The binder, an antibody Fv, covers a patch formed by the target's N-terminal strand, the loop after it, the end of a helix and residues near the C-terminus. The patch has a hydrophobic centre and a more polar rim. The target is an RNA-binding S4 domain-containing protein from Pseudomonadota.

Target sequence: MAVHTFPLNADFIELHALLKVLGLAPSGGAAKTLVAEGQVRVDGEVETRKARKLRAGQVVHVGGEEIRVVGADGEAQV

Starting design: VH: DVKLQESGGGSVKLGGSLKLSCVVSGFTFSDYYMSWVRQTPEKRLELVAVIWKDGSEKYYPDNVKGRFTISRDNAENTLYLQMSSLKSEDTALYYCARRKLMVTPFDYWGQGTSVTVSS VL: DIQLTQSPASLAVSLGQRATISCRASQSLNLPAVIVLHWYQHKPGQPPKLLIKYVRILESGVPARFSGSGSGTDFTLNIHPVEEEDTATYYCQHNRSDPITFGGGTKLEIK

In silico complex, binder last:
């Protein structure tokens, strides 16, 4: 399982936007479908809300990938 | 250990063709976007081609579009670049490189294979 | 296409001093909640080596004397203190849009 660090340079990123920016879905529509179909976990729980806000310290799992949302300096934040 | 090894470089005349290969090991090849990046004699780095993990999408900058074809064989852990209609500006050291996701940098590169296009 | 302009093209820095390398983009490199500017070190006879990702995050194994900063269109790589092994050409690179492009490079020499 590959671990990726996403350095959040804002207060939050919405789940579907994260998937699109990382190229885990080819389009925003594909990202929303992936989430709606229960293919994505946030902090260990299935998340079906495409607009779920993600902040530093949270972890996303999708397609065998682990994405750790961290602060812009690479540090986990509350 | 992650390894990328390019081959197939050499000298070729203007307008000629050449096929480059990159054999990889030490990672799951089908999990990575692959790219060819070249270093010109002036030491500039230029993207040459990108191929998606499953080979479904490809991208070429305008200066090579229509002349170069990137392809991959995920069963054989090999990336290819078919070059045709070669020009003097295609003279370069050609690297294969991997990246995991669209916004991630190239974390591993090969040693490069040299292509010289002469008149 | 987004152009990345590096300055200076070359610099010579005394051992133990600070080297400062600039990268300026023709358009903002900000995506939603991430800035997609990366730095590579390229030594003769070796492949390029990823140094810093996402402006300021050091790749594993990179010494803390390397640091990055910036946002939008203006970015900086700092090396302090400069050591003998830092002789290389440094390139910035973006993933903002296709095609990805590299800066023209900055050659660092120890004087």

All structures and outcomes here are computed predictions, and none is measured. Binder residues are marked VH or VL and numbered sequentially along each chain; unmarked residues belong to the target. Each design is built on the running best, initially the starting design, and compared with it.

## Design 1

Problem: Does VL A33Y, in CDR-L1, leave binding unchanged?

Solution: No, predicted binding goes down. VL A33 nestles against F6 and I13 while its backbone hydrogen-bonds to that of N9. With tyrosine, no reliable binding arrangement emerges. The ring is probably too large to let the two backbones meet.

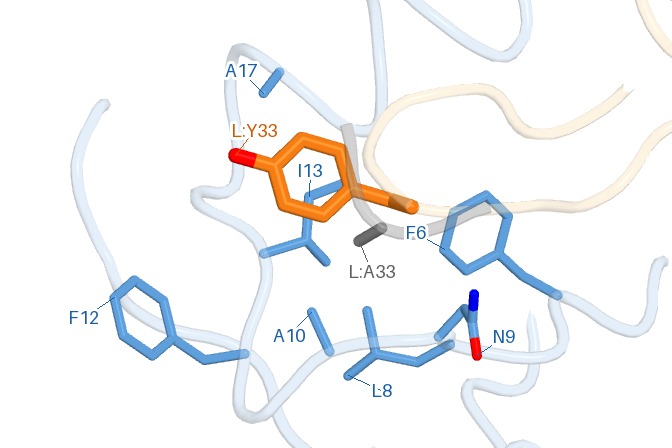
VL A33Y near F6, N9 and I13, with the old side chain gray, the new one orange and target residues blue. Each close-up shows one of several predicted models, with close polar atoms joined by dashes; the discussion ignores those that don't recur across predictions.

## Design 2

Problem: Is the effect of VL Y54N, in CDR-L2, on affinity positive, negative or null?

Solution: Negative, by prediction. VL Y54 rests against P7 in the target's first strand, and the variant's placement is uncertain. Aromatic rings pack well on proline, and a small, polar asparagine likely cannot supply that surface.

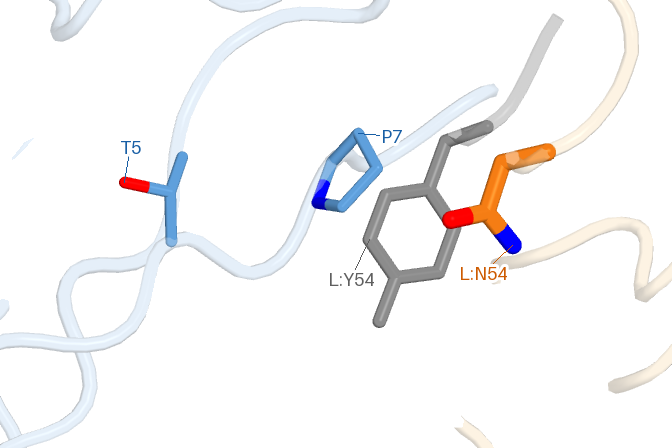
VL Y54N beside T5 and P7.

## Design 3

Problem: Is the VH M102L + VL R56S variant going to bind the target worse?

Solution: Yes, it is expected to. VH M102, in CDR-H3, touches L22 and G23 and shares a backbone hydrogen bond with L22. VL R56, in CDR-L2, lies against A72 and D73. The variant has no dependable pose, and this pair alone cannot show which mutation is responsible.

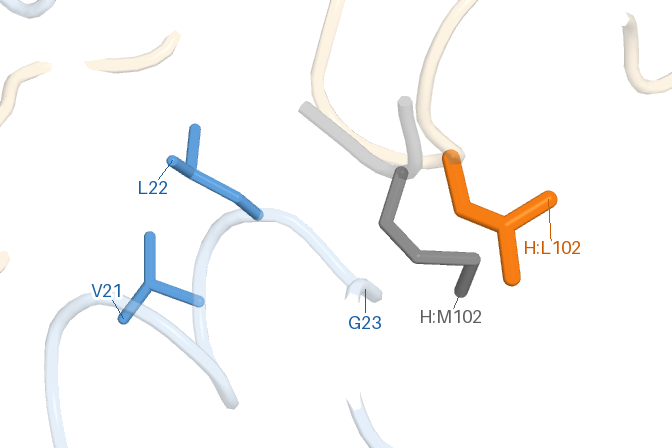
VH M102L near V21, L22 and G23, with the variant laid onto the earlier design's pose.

## Design 4

Problem: True or false: with VH Y33H + VL I35F, the binder no longer binds as well as the running best.

Solution: False; modelled binding is about the same. In CDR-H1, VH Y33 hydrogen-bonds to the G23 backbone, whereas histidine finds no lasting partner. In CDR-L1, VL F35 leans on N9 as isoleucine does. Elsewhere, VL N30 gains a hydrogen bond to N9, VL R56 gains one to the G71 backbone, and VL L31 meets V21. Gains may offset the loss, and neither mutation is kept.

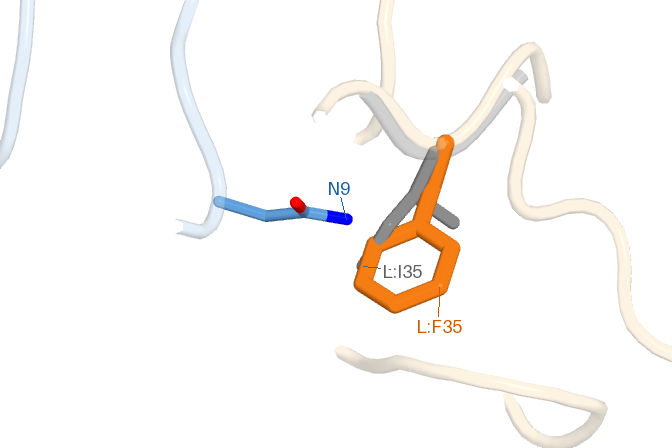
VL I35F beside N9.

## Design 5

Problem: If VL I35S were made, would binding suffer?

Solution: Yes, it is predicted to suffer. Isoleucine packs against N9, and with serine the complex is poorly defined. Since phenylalanine preserves that contact, the position seems to need nonpolar bulk more than one exact shape.

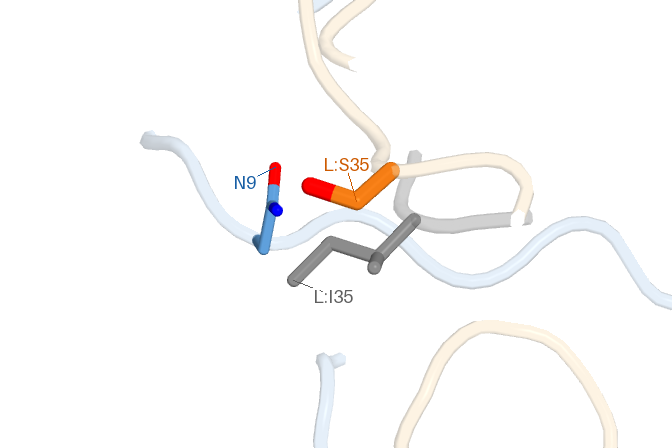
VL I35S beside N9.

## Design 6

Problem: Does VL P32I, in CDR-L1, leave binding unchanged?

Solution: No, computed binding falls. VL P32 touches V21 on the helix, and the variant cannot be placed with confidence. Isoleucine should be a reasonable neighbour for valine, so that contact does not explain the loss. Branching close to the backbone may fit this loop poorly.

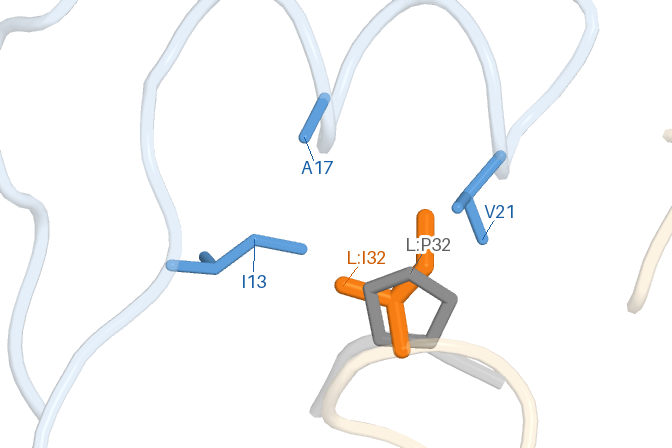
VL P32I near I13, A17 and V21.

## Design 7

Problem: Is the effect of VL I57E, in CDR-L2, on affinity positive, negative or null?

Solution: The predicted effect is negative. VL I57 lies across P7, D73 and G74, while the glutamate variant has no settled pose. It plausibly loses hydrophobic packing and brings a negative charge too close to D73.

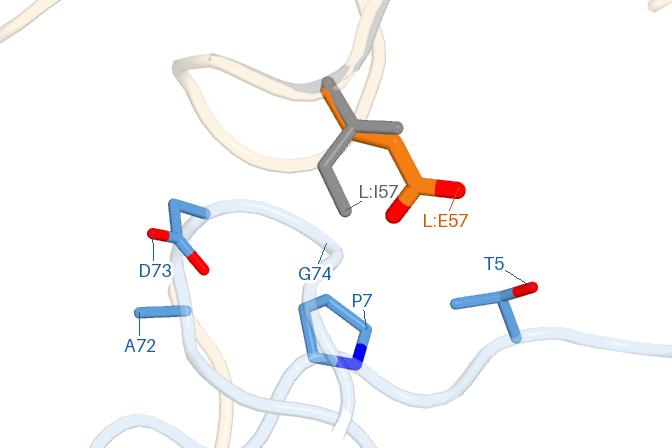
VL I57E near P7, D73 and G74, with the variant laid onto the earlier design's pose.

## Design 8

Problem: Is the VL A33P variant going to bind the target worse?

Solution: Yes, worse in the prediction, with no trustworthy pose. Proline lacks an amide hydrogen and restricts the backbone, so it may disrupt the hydrogen bond between VL A33 and N9. Its ring could also crowd F6 and I13.

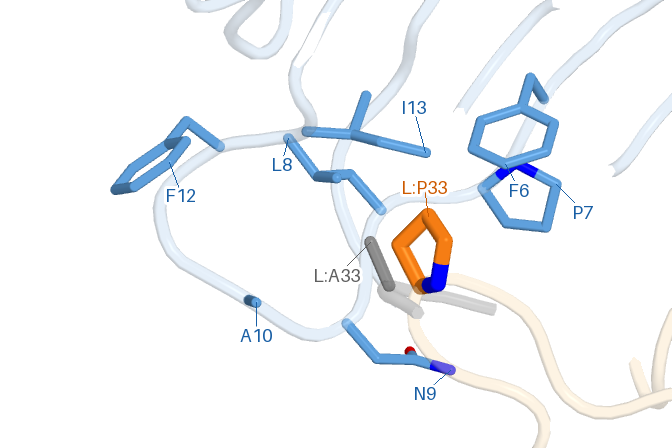
VL A33P near F6, N9 and I13.

## Design 9

Problem: True or false: with VH M102W + VH V103L, both in CDR-H3, the binder no longer binds as well as the running best.

Solution: True, it is expected to bind less well. The original pair covers V21, L22 and G23 at the helix end, and the new contacts are uncertain. Tryptophan's bulk, leucine's shape or both may spoil the fit.

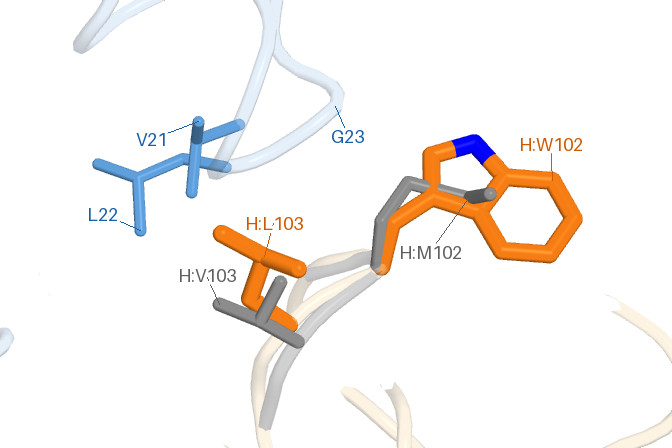
VH M102W + VH V103L near V21, L22 and G23, with the variant laid onto the earlier design's pose.

## Design 10

Problem: If VL A33V were made, would binding suffer?

Solution: Yes, modelled binding suffers, and the binder's position becomes unclear. Valine is only modestly larger than alanine, yet it loses, as tyrosine and proline do. This suggests that there is little room beside F6 and I13 when the backbone pairs with N9.

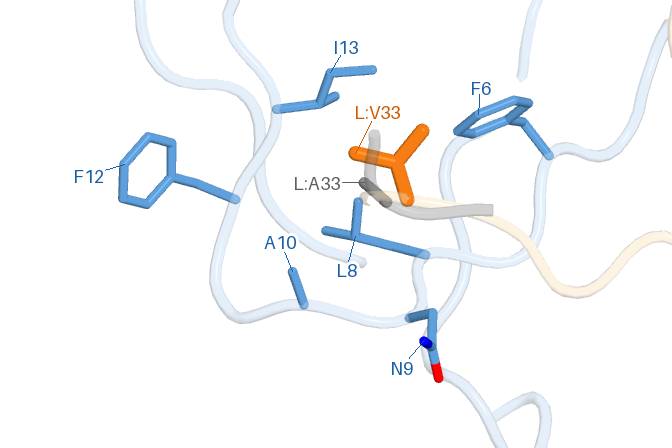
VL A33V near F6, N9 and I13.

## Design 11

Problem: Does VH V103L + VL Y54F leave binding unchanged?

Solution: No, predicted binding drops. VH V103 touches V21 and VL Y54 touches P7, but neither replacement can be located reliably. VH V103L is now part of two losing designs, which makes it a suspect without isolating it. The starting design remains the running best.

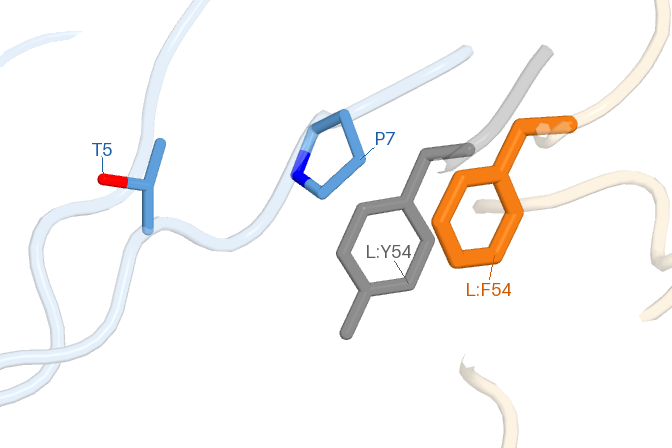
VL Y54F beside T5 and P7.

## Design 12

Problem: Is the effect of VH K100R + VH V103I, both in CDR-H3, on affinity positive, negative or null?

Solution: Positive, as computed, and this becomes the running best. Arginine keeps lysine's salt bridge with E65 and its packing on H4, and also reaches A2. Isoleucine keeps V21 and adds L22, although VH L101 loses touch with L24. Both mutations extend a side chain while preserving its chemistry, which may explain the gain, but their contributions cannot be separated.

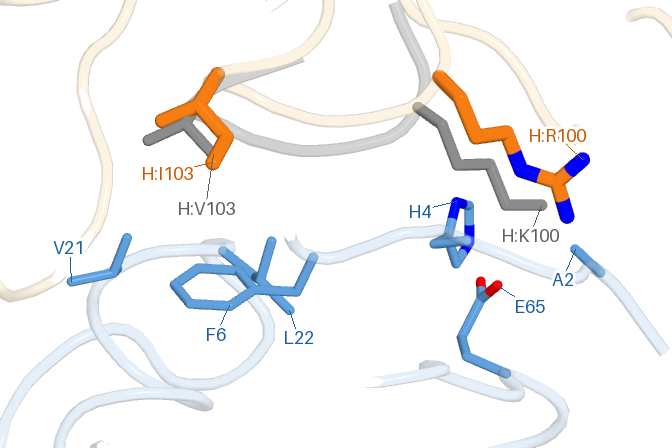
VH K100R + VH V103I near A2, H4, V21, L22 and E65.

## Design 13

Problem: Is the VL P32E variant going to bind the target worse?

Solution: No, it is predicted to bind better, and the mutation is carried forward. Glutamate retains the V21 contact and adds A17. VL L31 now meets V21, VH L101 regains L24 and VH M102 picks up packing on L22, while VL A33 loses F6. No salt bridge appears, so the benefit may come from shape. Unlike isoleucine, glutamate is unbranched near the backbone and could lie along the helix with its charge in water.

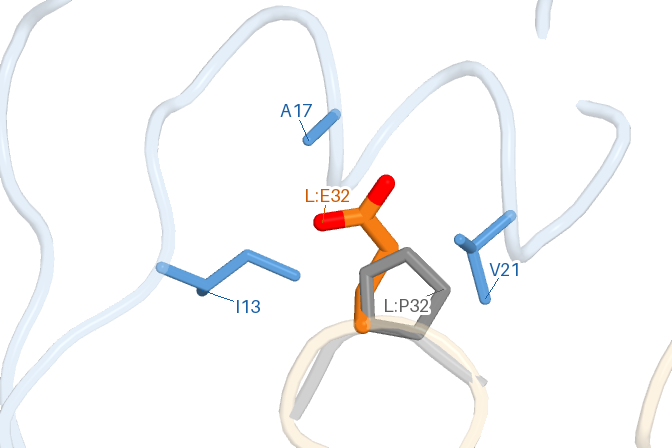
VL P32E near I13, A17 and V21.

## Design 14

Problem: True or false: with VH L101D, in CDR-H3, the binder no longer binds as well as the running best.

Solution: False; modelled binding improves, giving a new running best. Leucine packs against H4, L22 and L24. Aspartate gives up L24, keeps the others and hydrogen-bonds to H4. VH R100 also gains a hydrogen bond to H4, while VL R56 parts from A72 and D73. Polar partners for this histidine appear to be worth more than the lost packing.

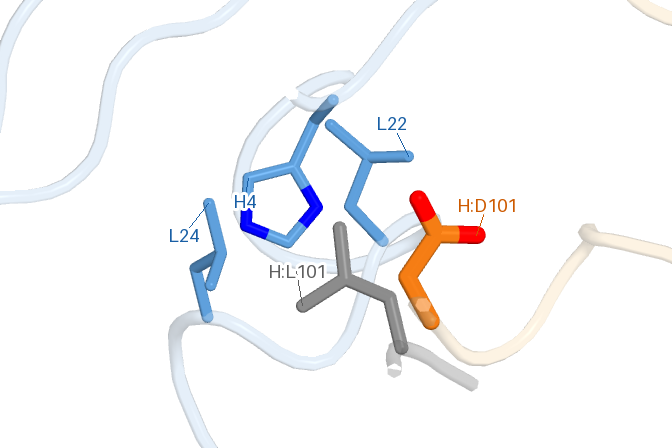
VH L101D near H4, L22 and L24.

## Design 15

Problem: If VH M102L were made alone, would binding suffer?

Solution: No, it is expected to hold about steady, and methionine stays. Leucine makes the same backbone hydrogen bond with L22 and the same packing on L22 and G23. This points toward VL R56S as the trouble in design 3, although the surrounding sequence now differs.

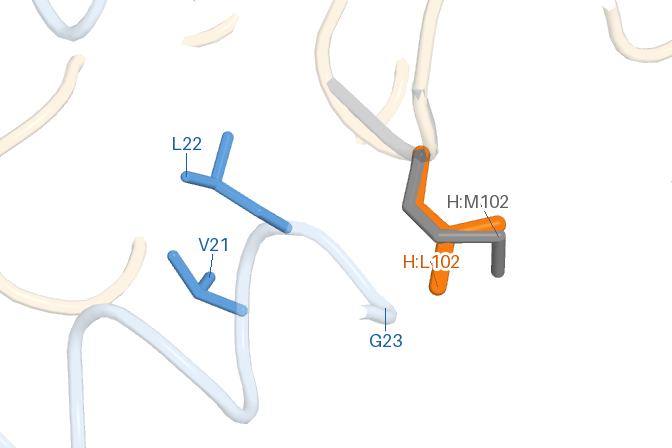
VH M102L near V21, L22 and G23.

## Design 16

Problem: Does VL I35S + VL Y54L leave binding unchanged?

Solution: No, predicted binding falls sharply, and the pair is discarded. The mutations replace side chains that cover N9 and P7, leaving no convincing pose. VL I35S already loses alone in design 5, and removing the aromatic ring from beside P7 may add to the damage.

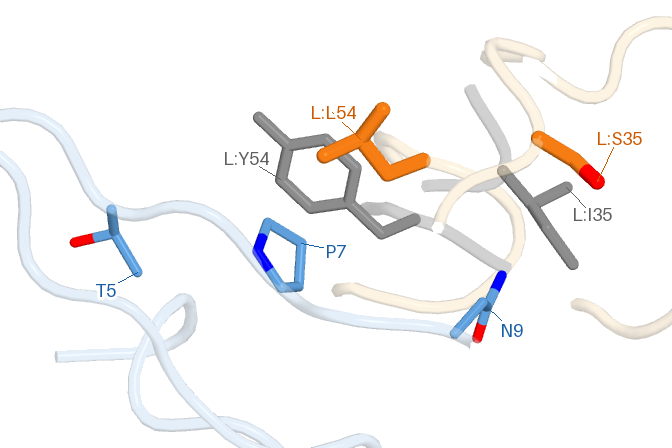
VL I35S + VL Y54L near T5, P7 and N9.

## Design 17

Problem: Is the effect of VL Y54F alone on affinity positive, negative or null?

Solution: The computed effect is positive, and the mutation is kept. Phenylalanine rests on P7 just as tyrosine does, so the contacts do not explain the gain. Perhaps the ring does the work and the hydroxyl is costly to bury. The result casts further suspicion on VH V103L in design 11, though on a different background.

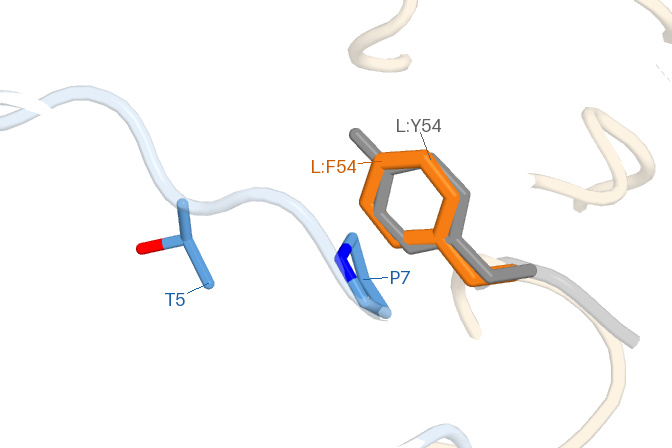
VL Y54F beside T5 and P7.

## What the target wants

Design 17 is the best overall and is predicted to bind far better than the start. It carries VH K100R + VH L101D + VH V103I + VL P32E + VL Y54F.

Final design: VH: DVKLQESGGGSVKLGGSLKLSCVVSGFTFSDYYMSWVRQTPEKRLELVAVIWKDGSEKYYPDNVKGRFTISRDNAENTLYLQMSSLKSEDTALYYCARRRDMITPFDYWGQGTSVTVSS VL: DIQLTQSPASLAVSLGQRATISCRASQSLNLEAVIVLHWYQHKPGQPPKLLIKFVRILESGVPARFSGSGSGTDFTLNIHPVEEEDTATYYCQHNRSDPITFGGGTKLEIK

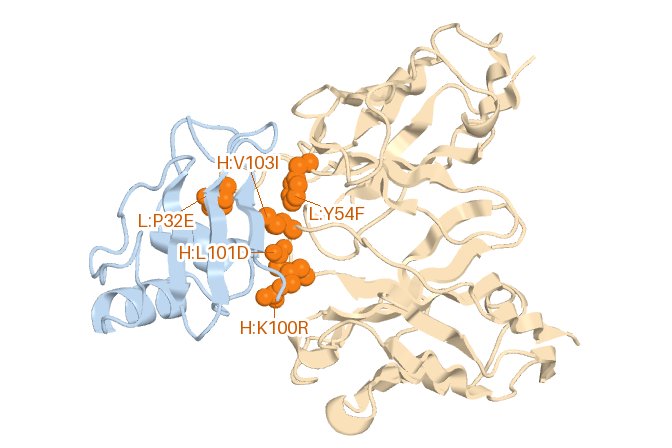
The final complex, with the target pale blue, the binder pale orange and side chains that differ from the start as orange spheres.

In CDR-H3, the predictions favor polar residues followed by hydrophobic ones. VH R100 and VH D101 hydrogen-bond to H4, and VH R100 joins VH K53 of CDR-H2 in salt bridges with E65. Methionine or leucine serves at VH 102, whose backbone pairs with L22, and VH I103 covers F6, V21 and L22.

In VL, they favor glutamate at VL 32 against the helix, a small alanine at VL 33 for backbone pairing with N9, and a sizeable nonpolar residue at VL 35. P7 is best surrounded by hydrophobic side chains: VL V34, VL I57 and an aromatic ring, preferably phenylalanine, at VL 54.

The predictions argue against larger residues or proline at VL 33, isoleucine at VL 32, serine at VL 35, asparagine at VL 54 and glutamate at VL 57 beside D73. VH M102W, VH V103L, VL Y54L and VL R56S also deserve caution, though each is tested only alongside another mutation.